Substitutions in a nanobody designed against a Lautropia COG1430 protein

The starting design was a nanobody (VHH) modelled against a putative ACR protein of the COG1430 family from Lautropia, which it contacted mainly through CDR3. All structures and binding effects described here, however plausible, were computed rather than measured.

Target sequence, possibly a single domain of the protein: MAAPAPAGLADGGTHWARGWRRAQGASIRMASLLLVAGTSLAGIQPAQATPPYRMPVVELEAGGQRIDAELARTEPERERGLMHRTVMPENHGMLFVFEQPAQYCFWMRNTLIPLTVAFLDEDGKVADLADMQPRDERSHCPSRPVRHALEMNQGWFDAHGVKVGDVVKGLETVPNGEPKP

Starting nanobody: EVQLLESGGGEVQPGGSLRLSCAASGFTFSSYIMSWYRQAPGKQREWVSTINRGGDPVYAESVKGRFTISRDNAKNTLYLQMSSLRAEDTAVYYCAKLRKRRWWILNSPASVDYWGQGTLVTVKP

In silico complex, binder last:
Amino acid sequence: MAAPAPAGLADGGTHWARGWRRAQGASIRMASLLLVAGTSLAGIQPAQATPPYRMPVVELEAGGQRIDAELARTEPERERGLMHRTVMPENHGMLFVFEQPAQYCFWMRNTLIPLTVAFLDEDGKVADLADMQPRDERSHCPSRPVRHALEMNQGWFDAHGVKVGDVVKGLETVPNGEPKP
Amino acid sequence: EVQLLESGGGEVQPGGSLRLSCAASGFTFSSYIMSWYRQAPGKQREWVSTINRGGDPVYAESVKGRFTISRDNAKNTLYLQMSSLRAEDTAVYYCAKLRKRRWWILNSPASVDYWGQGTLVTVKP
């Protein structure tokens, strides 16, 4: 079990307040708000992790599959993205949420796992798909303005028959993106 | 202090060529995505081309095939080679330093951190 490293921040490391994980041999998996550490000899609370910048997770659905997507809706979350991750579970991804529609071009700086980005229109329909290779800094741009971009492990959309024009469900529960600075 | 100093603008006949340069200082040039923008009289500033740290370009459709963006990281210089110039290419051309992010915005100056002062290109009849 690897803790994600919060590295690669260009903007001076601004972080969103969040929580975190585990029992002794017992695992604490939290996809949610707050985490309580075990019974180390002294501490009342919380262990520490470095700032517990866990992103909220939302449930989406595409291709008949449930997706657990981390939300990146603040500027620091969107800037970090999936940088430095070495693995991501099969049906997990990240949903980038912006305040305003635009043609957001993505690249794979400091990103170590192969990903596919799906650019989603206002109805959750896939406008564009692009495979992106680790560390490749070529830009991948949607053909029209979008507010949401969903990153999954590369090959996930193909494996589940999700193509341009298909709908990713669940966006209605997603909070809007925070304004940029 | 960040400085972006454009040069190479001037008058040219239709079909002609110009090469613009942008000398950059005050930041680690090789660490940033760079762009060219242009602004025709009475119009909004529009995106022309963007180049990543490794030299891979993206172009506005209106200039694709006629303009070539490049960079020399050892000389801290951004270039725009313009060929097959047309009257609608007449504009002030601006060098732009983009913010460090996983994304940038196509056709919008919103990702720009710092602008140069511009160099005028005029395509004569």
């Amino acid at each position: 079990m690897a803790a994600p490293a919060p590295a690669g921040l260009a903007d001076g490391g601004t972080h969103w307040a969040r929580g975190w994980r585990r029992a002794q041999g017992a695992s604490i998996r939290m996809a949610s708000l707050l985490l309580v550490a075990g019974t180390s000899l002294a501490g009342i609370q919380p262990a520490q992790a470095t700032p517990p910048y866990r992103m909220p997770v939302v449930e989406l659905e595409a291709g008949g599959q449930r997706i657990d997507a981390e939300l990146a809706r603040t500027e620091p979350e969107r800037e970090r993205g999936l940088m430095h991750r070495t693995v991501m579970p099969e049906n997990h991804g990240m949903l980038f949420v912006f305040e305003q529609p635009a043609q957001y071009c993505f690249w794979m700086r400091n990103t170590l796992i192969p990903l596919t980005v799906a650019f989603l229109d206002e109805d959750g329909k896939v406008a564009d798909l692009a495979d992106m290779q680790p560390r490749d800094e070529r830009s991948h741009c949607p053909s029209r303005p979008v507010r949401h971009a969903l990153e999954m492990n590369q090959g996930w959309f193909d494996a589940h028959g999700v193509k341009v024009g298909d709908v990713v469900k669940g966006l209605e529960t997603v909070p809007n993106g925070e304004p940029k600075p | 202090e960040v400085q972006l100093l454009e040069s190479g603008g001037g008058e040219v006949q239709p079909g002609g060529s110009l090469r613009l340069s942008c000398a950059a200082s005050g930041f680690t040039f090789s660490s940033y995505i760079m762009s060219w923008y242009r602004q025709a009289p009475g119009k909004q500033r529009e995106w022309v081309s963007t180049i990543n740290r490794g030299g891979d370009p993206v172009y506005a459709e209106s200039v694709k095939g006629r303009f070539t963006i490049s960079r020399d990281n050892a000389k801290n210089t951004l270039y725009l080679q313009m060929s097959s110039l047309r009257a609608e290419d007449t504009a002030v051309y601006y060098c732009a330093k983009l913010r460090k992010r996983r994304w940038w915005i196509l056709n919008s100056p919103a990702s720009v951190d710092y602008w140069g002062q511009g160099t005028l290109v005029t395509v004569k009849p």

Numbering is sequential along each chain, with no antibody scheme applied. Residues belong to the nanobody unless marked as the target's.

CDR3 lay alongside a target strand, with R102, W104 and L106 making backbone-to-backbone hydrogen bonds to target W107, C105 and Q103, respectively. Within that stretch, W103 nestled against the target's aromatic F98, Y104 and F106. R101 formed salt bridges with target E75 and E79, as did R102 with target E151. From CDR1, I33 rested on target W107, while N52 and R53 in CDR2 engaged target E137. Both R53 and K100 sat near the positive charge of target R109. This design was the first baseline, the running best from which each variant was made and against which it was judged.

1. A110P, in CDR3, lowered predicted affinity and was dropped. The alanine had only grazed target K180, and the variant could not be placed on the target with confidence, so the contacts offered little explanation. Proline restricts the backbone and removes an amide hydrogen, which may have disturbed the shape of the loop.

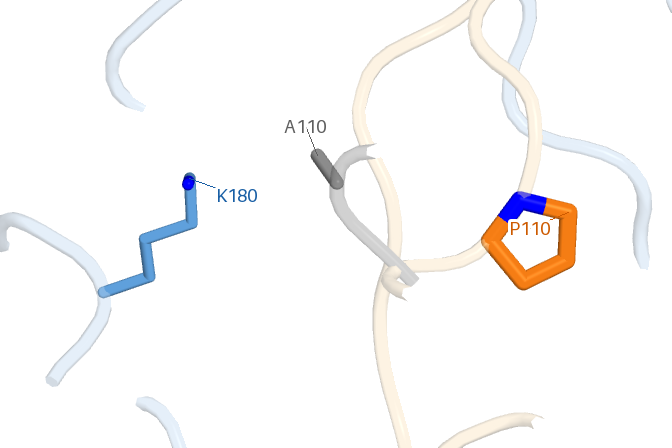
A110P is shown laid onto the baseline's pose near target K180, with the old side chain in gray, the new one in orange and the target residue in blue. Dashes in these pictures mark polar contacts in a single prediction; the description keeps to bonds found in a majority of the models.

2. I33F+K100G gave much higher predicted affinity and became the baseline. In CDR1, F33 lay against target W107 as the isoleucine had, but now offered an aromatic ring to the indole. In CDR3, G100 removed a positive charge beside target R109 and hydrogen-bonded to that residue through its backbone. R53 was also no longer close to that charge, while D56 lost its packing against target R138. Better ring packing and reduced repulsion were both plausible causes, but their shares could not be separated here.

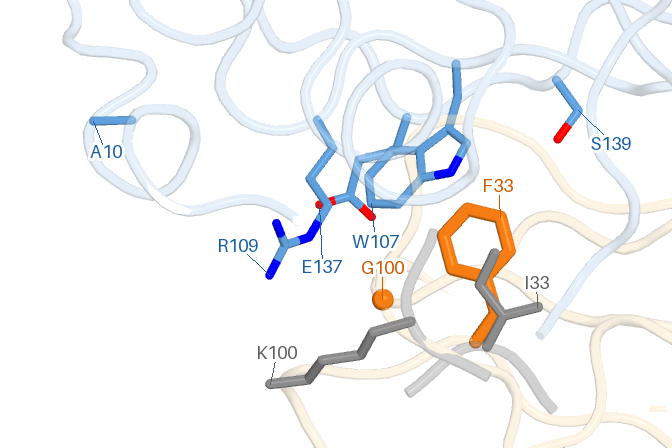
I33F+K100G is shown with nearby target residues, including W107, R109, E137 and S139.

3. With L106M, in CDR3, predicted affinity was lower, and the baseline stood. Methionine kept the backbone bond to target Q103 and the packing against target Q103 and C105, and also reached target C141. Elsewhere, R53 came back near the like charge of target R109, and R102 stopped packing against that residue. In this background, such changes may have outweighed the longer reach.

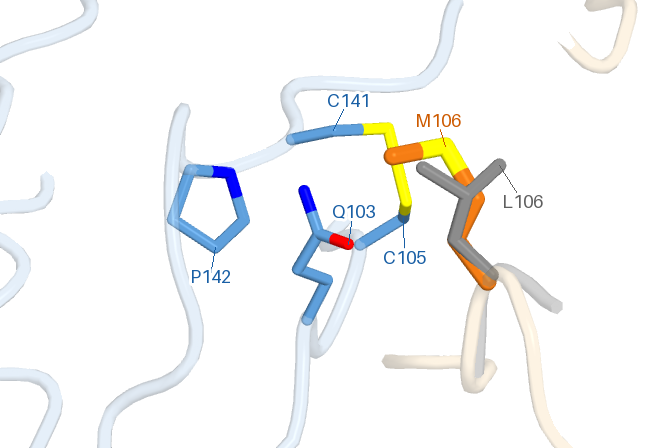
L106M is shown with target Q103, C105, C141 and P142.

4. L106I also came out lower in predicted affinity and was set aside. Isoleucine preserved the leucine's contacts and added one with target C141, so the contacts did not explain the decline. Branching next to the backbone may have fitted this site less comfortably.

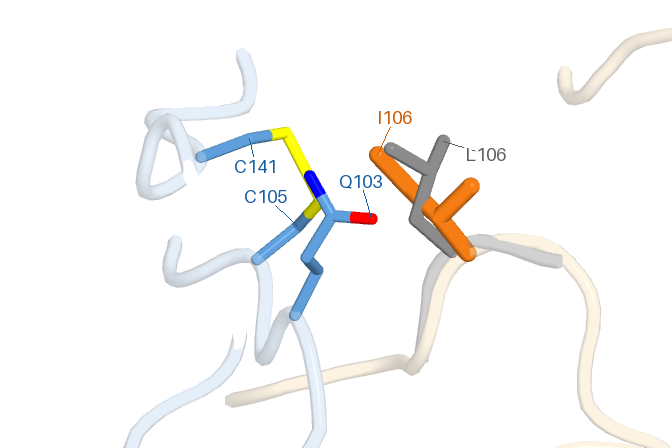
L106I is shown beside target Q103, C105 and C141.

5. R101M, in CDR3, lowered predicted affinity and was not kept. Methionine lay against target E75 and E79 and retained the backbone hydrogen bond to target W107, but a neutral side chain could not reproduce the arginine's salt bridges. The nanobody shifted, with R99 pairing with target E75 and R53 approaching target R109. The replacement salt bridge apparently did not make up for the other changes.

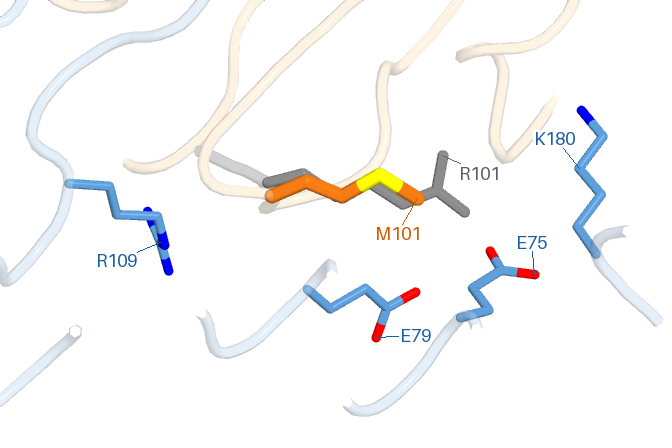
R101M is shown with target E75, E79, R109 and K180.

6. For G54A+L106Q, predicted affinity was much lower, and neither substitution was retained. G54, in CDR2, had been at the very edge of contact with target E137, whereas L106 had rested against target Q103 and C105. No reliable placement emerged for the variant. A polar amide may have suited the leucine's site poorly, or CDR2 may have needed the flexibility of glycine; the pair did not distinguish these possibilities.

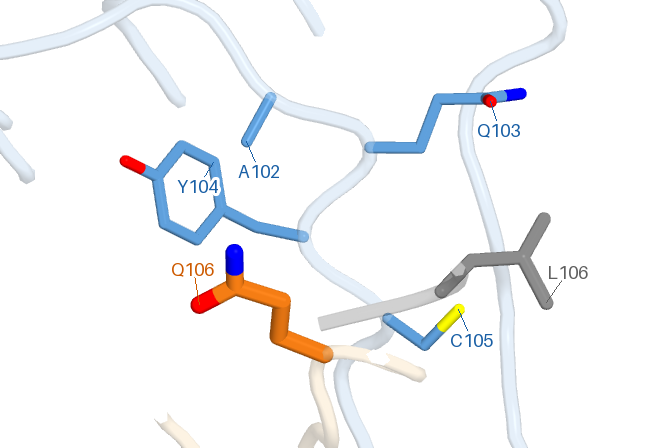
L106Q is shown laid onto the baseline's pose, with target A102, Q103, Y104 and C105.

7. R99K+R101Q, both in CDR3, led to lower predicted affinity, leaving the baseline unchanged. R99 had been near the like charge of target K180, and K99 instead formed a salt bridge with target E75. Q101 still touched target E79 and kept its backbone bond to target W107, but lost the salt bridges to target E75 and E79. R53 again approached target R109. As with R101M, removing the charge at 101 was a plausible cost, although it was not isolated here.

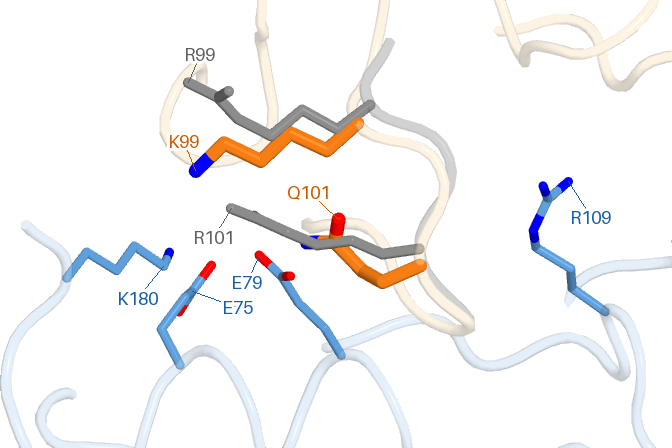
R99K+R101Q is shown with target E75, E79, R109 and K180.

8. F33T made predicted affinity much lower, so phenylalanine stayed. Threonine still touched target W107, but with a small polar side chain in place of a broad ring. Around target R109, the G100 backbone bond and R102 packing disappeared and R53 drew close. New contacts from the S31 backbone to target R109 and from W104 to target W107 evidently did not compensate. This single substitution showed that F33 mattered in the model, perhaps by covering the indole and steadying the neighbouring loops.

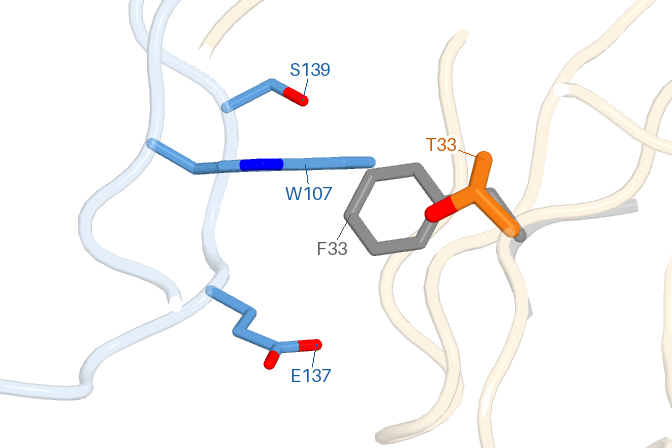
F33T is shown with target W107, E137 and S139.

9. Predicted affinity was much lower with W104V, in CDR3, and it was discarded. Valine preserved the backbone pairing with target C105, but lost the tryptophan's packing against target C105 and S139 and its hydrogen bond to the serine. The nanobody also moved, and R99 replaced R101 as the partner of target E75. Backbone pairing alone seemed insufficient at a site where the indole had supplied both surface and a hydrogen bond donor.

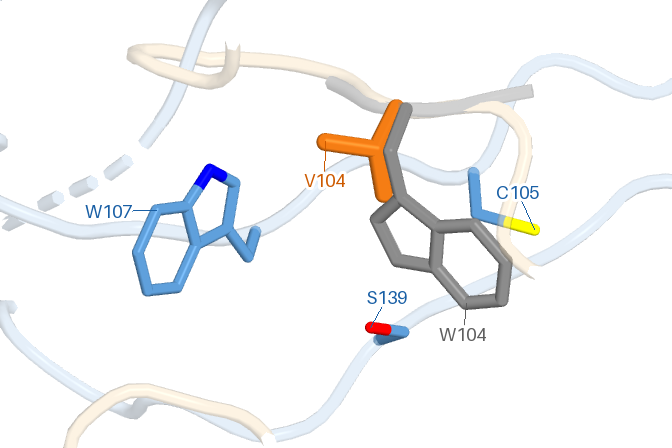
W104V is shown next to target C105, W107 and S139.

10. I105T, in CDR3, gave higher predicted affinity and joined I33F+K100G in the baseline. Threonine rested against target Y104, just as isoleucine had, but the nanobody settled differently. R99 gained packing and a salt bridge with target E75, while the hydrogen bonds from N52 to target E137 and from G100 to target R109 were lost. R53 stopped packing against target E137 and moved near target R109. A smaller, more polar residue may have allowed a better overall fit, though this mixed exchange gave no clear cause.

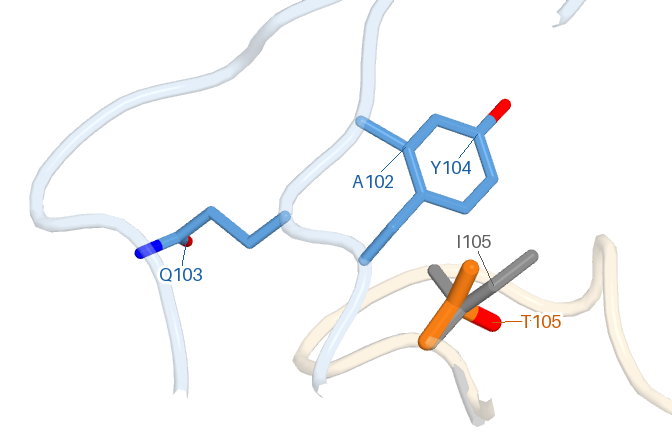
I105T is shown with target A102, Q103 and Y104.

11. L106M, now made on the baseline containing T105, yielded higher predicted affinity and was carried forward. In this baseline the leucine packed only against target Q103, having lost target C105. Methionine kept the backbone bond and spanned target Q103, C105 and C141. The pose adjusted again, restoring the N52 hydrogen bond to the backbone of target E137, while R99 lost packing against target E75 and E79. The same substitution had been unfavourable in variant 3, so its effect depended on its neighbour at 105. Methionine may have recovered packing that leucine could no longer supply.

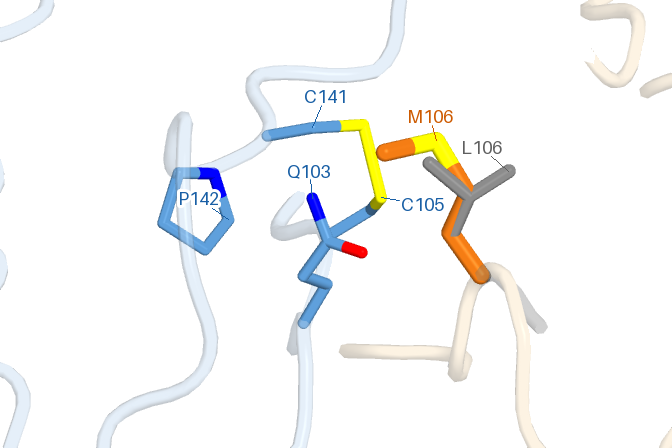
L106M is shown among target Q103, C105, C141 and P142.

12. R102Q+S108T, both in CDR3, had much lower predicted affinity and was not adopted. Q102 kept the backbone pairing with target W107 and the contact with target M83, and added packing against target E79, R80 and G81. However, it lost the salt bridge to target E151 and the side-chain hydrogen bond to the backbone of target W107. Position 108 only brushed target A102 with either residue. Losing the arginine therefore seemed the likelier cause, although neither substitution was tested alone.

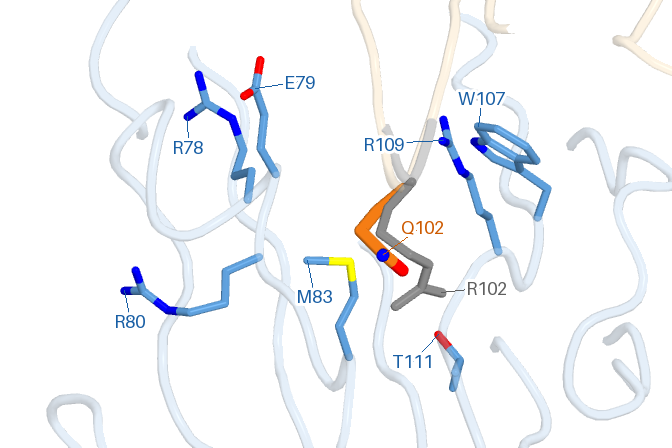
R102Q is shown with surrounding target residues, including E79, R80, M83 and W107.

13. T105W sent predicted affinity much lower, and threonine remained. T105 had sat against target Y104, but the variant had no dependable pose from which to read new contacts. The bulky indole may have crowded the paired backbones, even with a target aromatic ring close by.

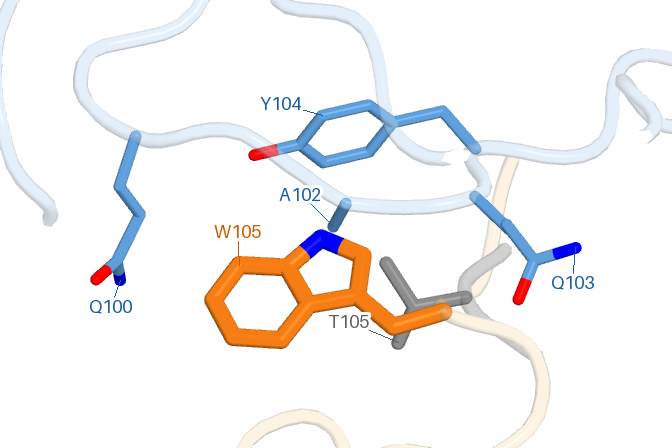
T105W is shown with target Q100, A102, Q103 and Y104.

14. T28V, in CDR1, left predicted affinity essentially unchanged, and the baseline was retained. Neither residue made a consistent contact with the target, so exchanging a hydroxyl for a methyl group probably had little bearing on the interface.

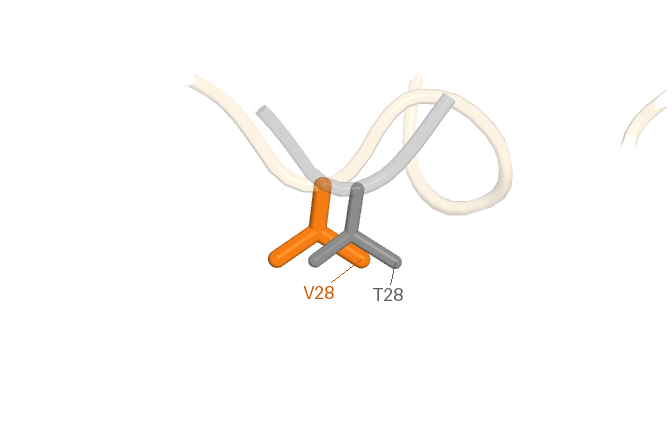
T28V is shown with no target residue near enough to be drawn.

15. With W103L+N107Q, both in CDR3, predicted affinity was much lower, and the pair was dropped. W103 had packed against target R78, F98, Y104 and F106 and hydrogen-bonded to the backbone of target R78. Leucine stayed in this pocket and reached target F96, but lost target Y104 and the hydrogen bond. Q107 bonded to target Q103 just as the asparagine had. The contacts pointed toward the missing indole, without excluding a cost from N107Q.

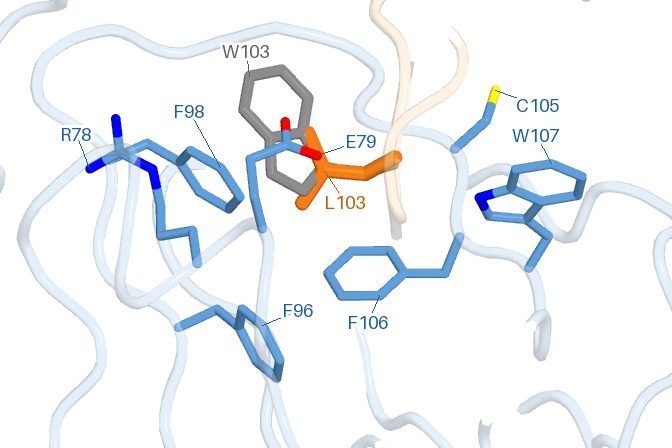
W103L is shown with nearby target residues, including R78, F96, F98 and F106.

16. W103E likewise gave much lower predicted affinity and was rejected. The tryptophan had occupied the aromatic pocket and bonded to the backbone of target R78, whereas the variant's position on the target was uncertain. Glutamate is smaller and costly to strip of water, which probably made it a poor match for this largely nonpolar site.

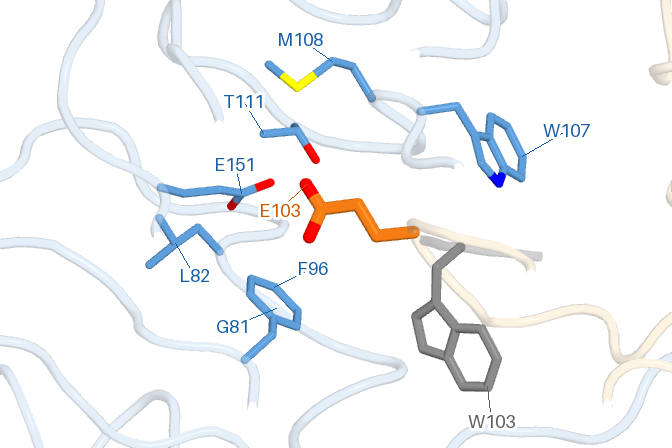
W103E is shown laid onto the baseline's pose, with target residues including L82, F96, M108 and E151.

17. W104F+V112Y, both in CDR3, resulted in much lower predicted affinity, so the baseline held. W104 had lain against target C105 and S139, while V112 had only skimmed target K180. The variant could not be positioned reliably. Phenylalanine lacks the indole's hydrogen bond donor for target S139, a possible cost consistent with W104V, but the larger residue at 112 could also have disturbed the loop.

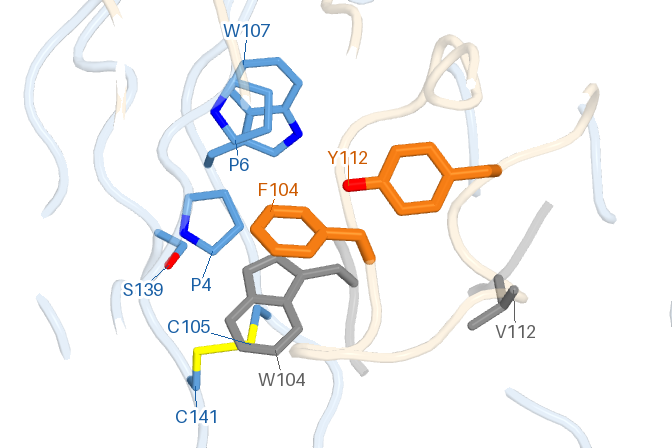
W104F+V112Y is shown with target P4, P6, C105, W107, S139 and C141.

The best design overall carried I33F+K100G+I105T+L106M. Its predicted affinity was much higher than that of the starting nanobody, and its interface was modelled with confidence.

Final nanobody: EVQLLESGGGEVQPGGSLRLSCAASGFTFSSYFMSWYRQAPGKQREWVSTINRGGDPVYAESVKGRFTISRDNAKNTLYLQMSSLRAEDTAVYYCAKLRGRRWWTMNSPASVDYWGQGTLVTVKP

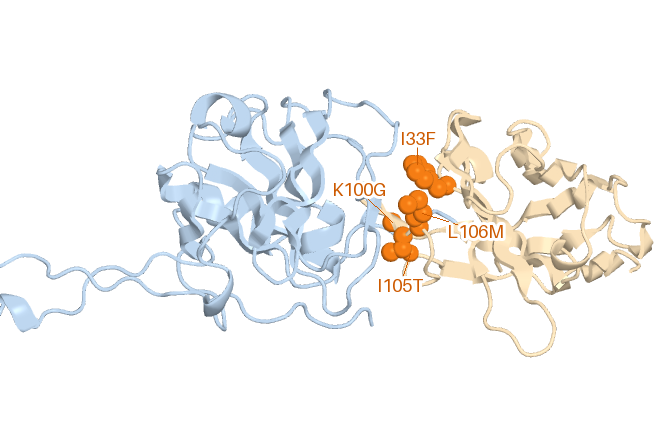
The whole final complex is shown with the target in pale blue, the nanobody in pale orange and the side chains that differ from the start as orange spheres.

For this target, the predictions favoured a CDR3 that paired its backbone with target Q103, C105 and W107 and carried tryptophan at both 103 and 104. W103 occupied the aromatic pocket, W104 covered target C105 and S139, and each added a side-chain hydrogen bond. They also favoured an aromatic residue at 33 against target W107, and positive charge facing the target's acids: R102 at target E151, and R99 and R101 around target E75 and E79. Glycine at 100 removed a charge beside target R109, although it was only tested together with F33. A small threonine was preferred at 105, and methionine at 106 helped only once that threonine was present.

The predictions argued against shrinking the aromatic anchors, putting a charge in the pocket at 103, neutralising R101, or placing tryptophan at 105, isoleucine at 106 or proline at 110. Paired substitutions also cast doubt on glutamine at 102 or 106. Extra packing alone did not guarantee higher predicted affinity, and a substitution that failed in one background was worth trying again after its neighbour had changed.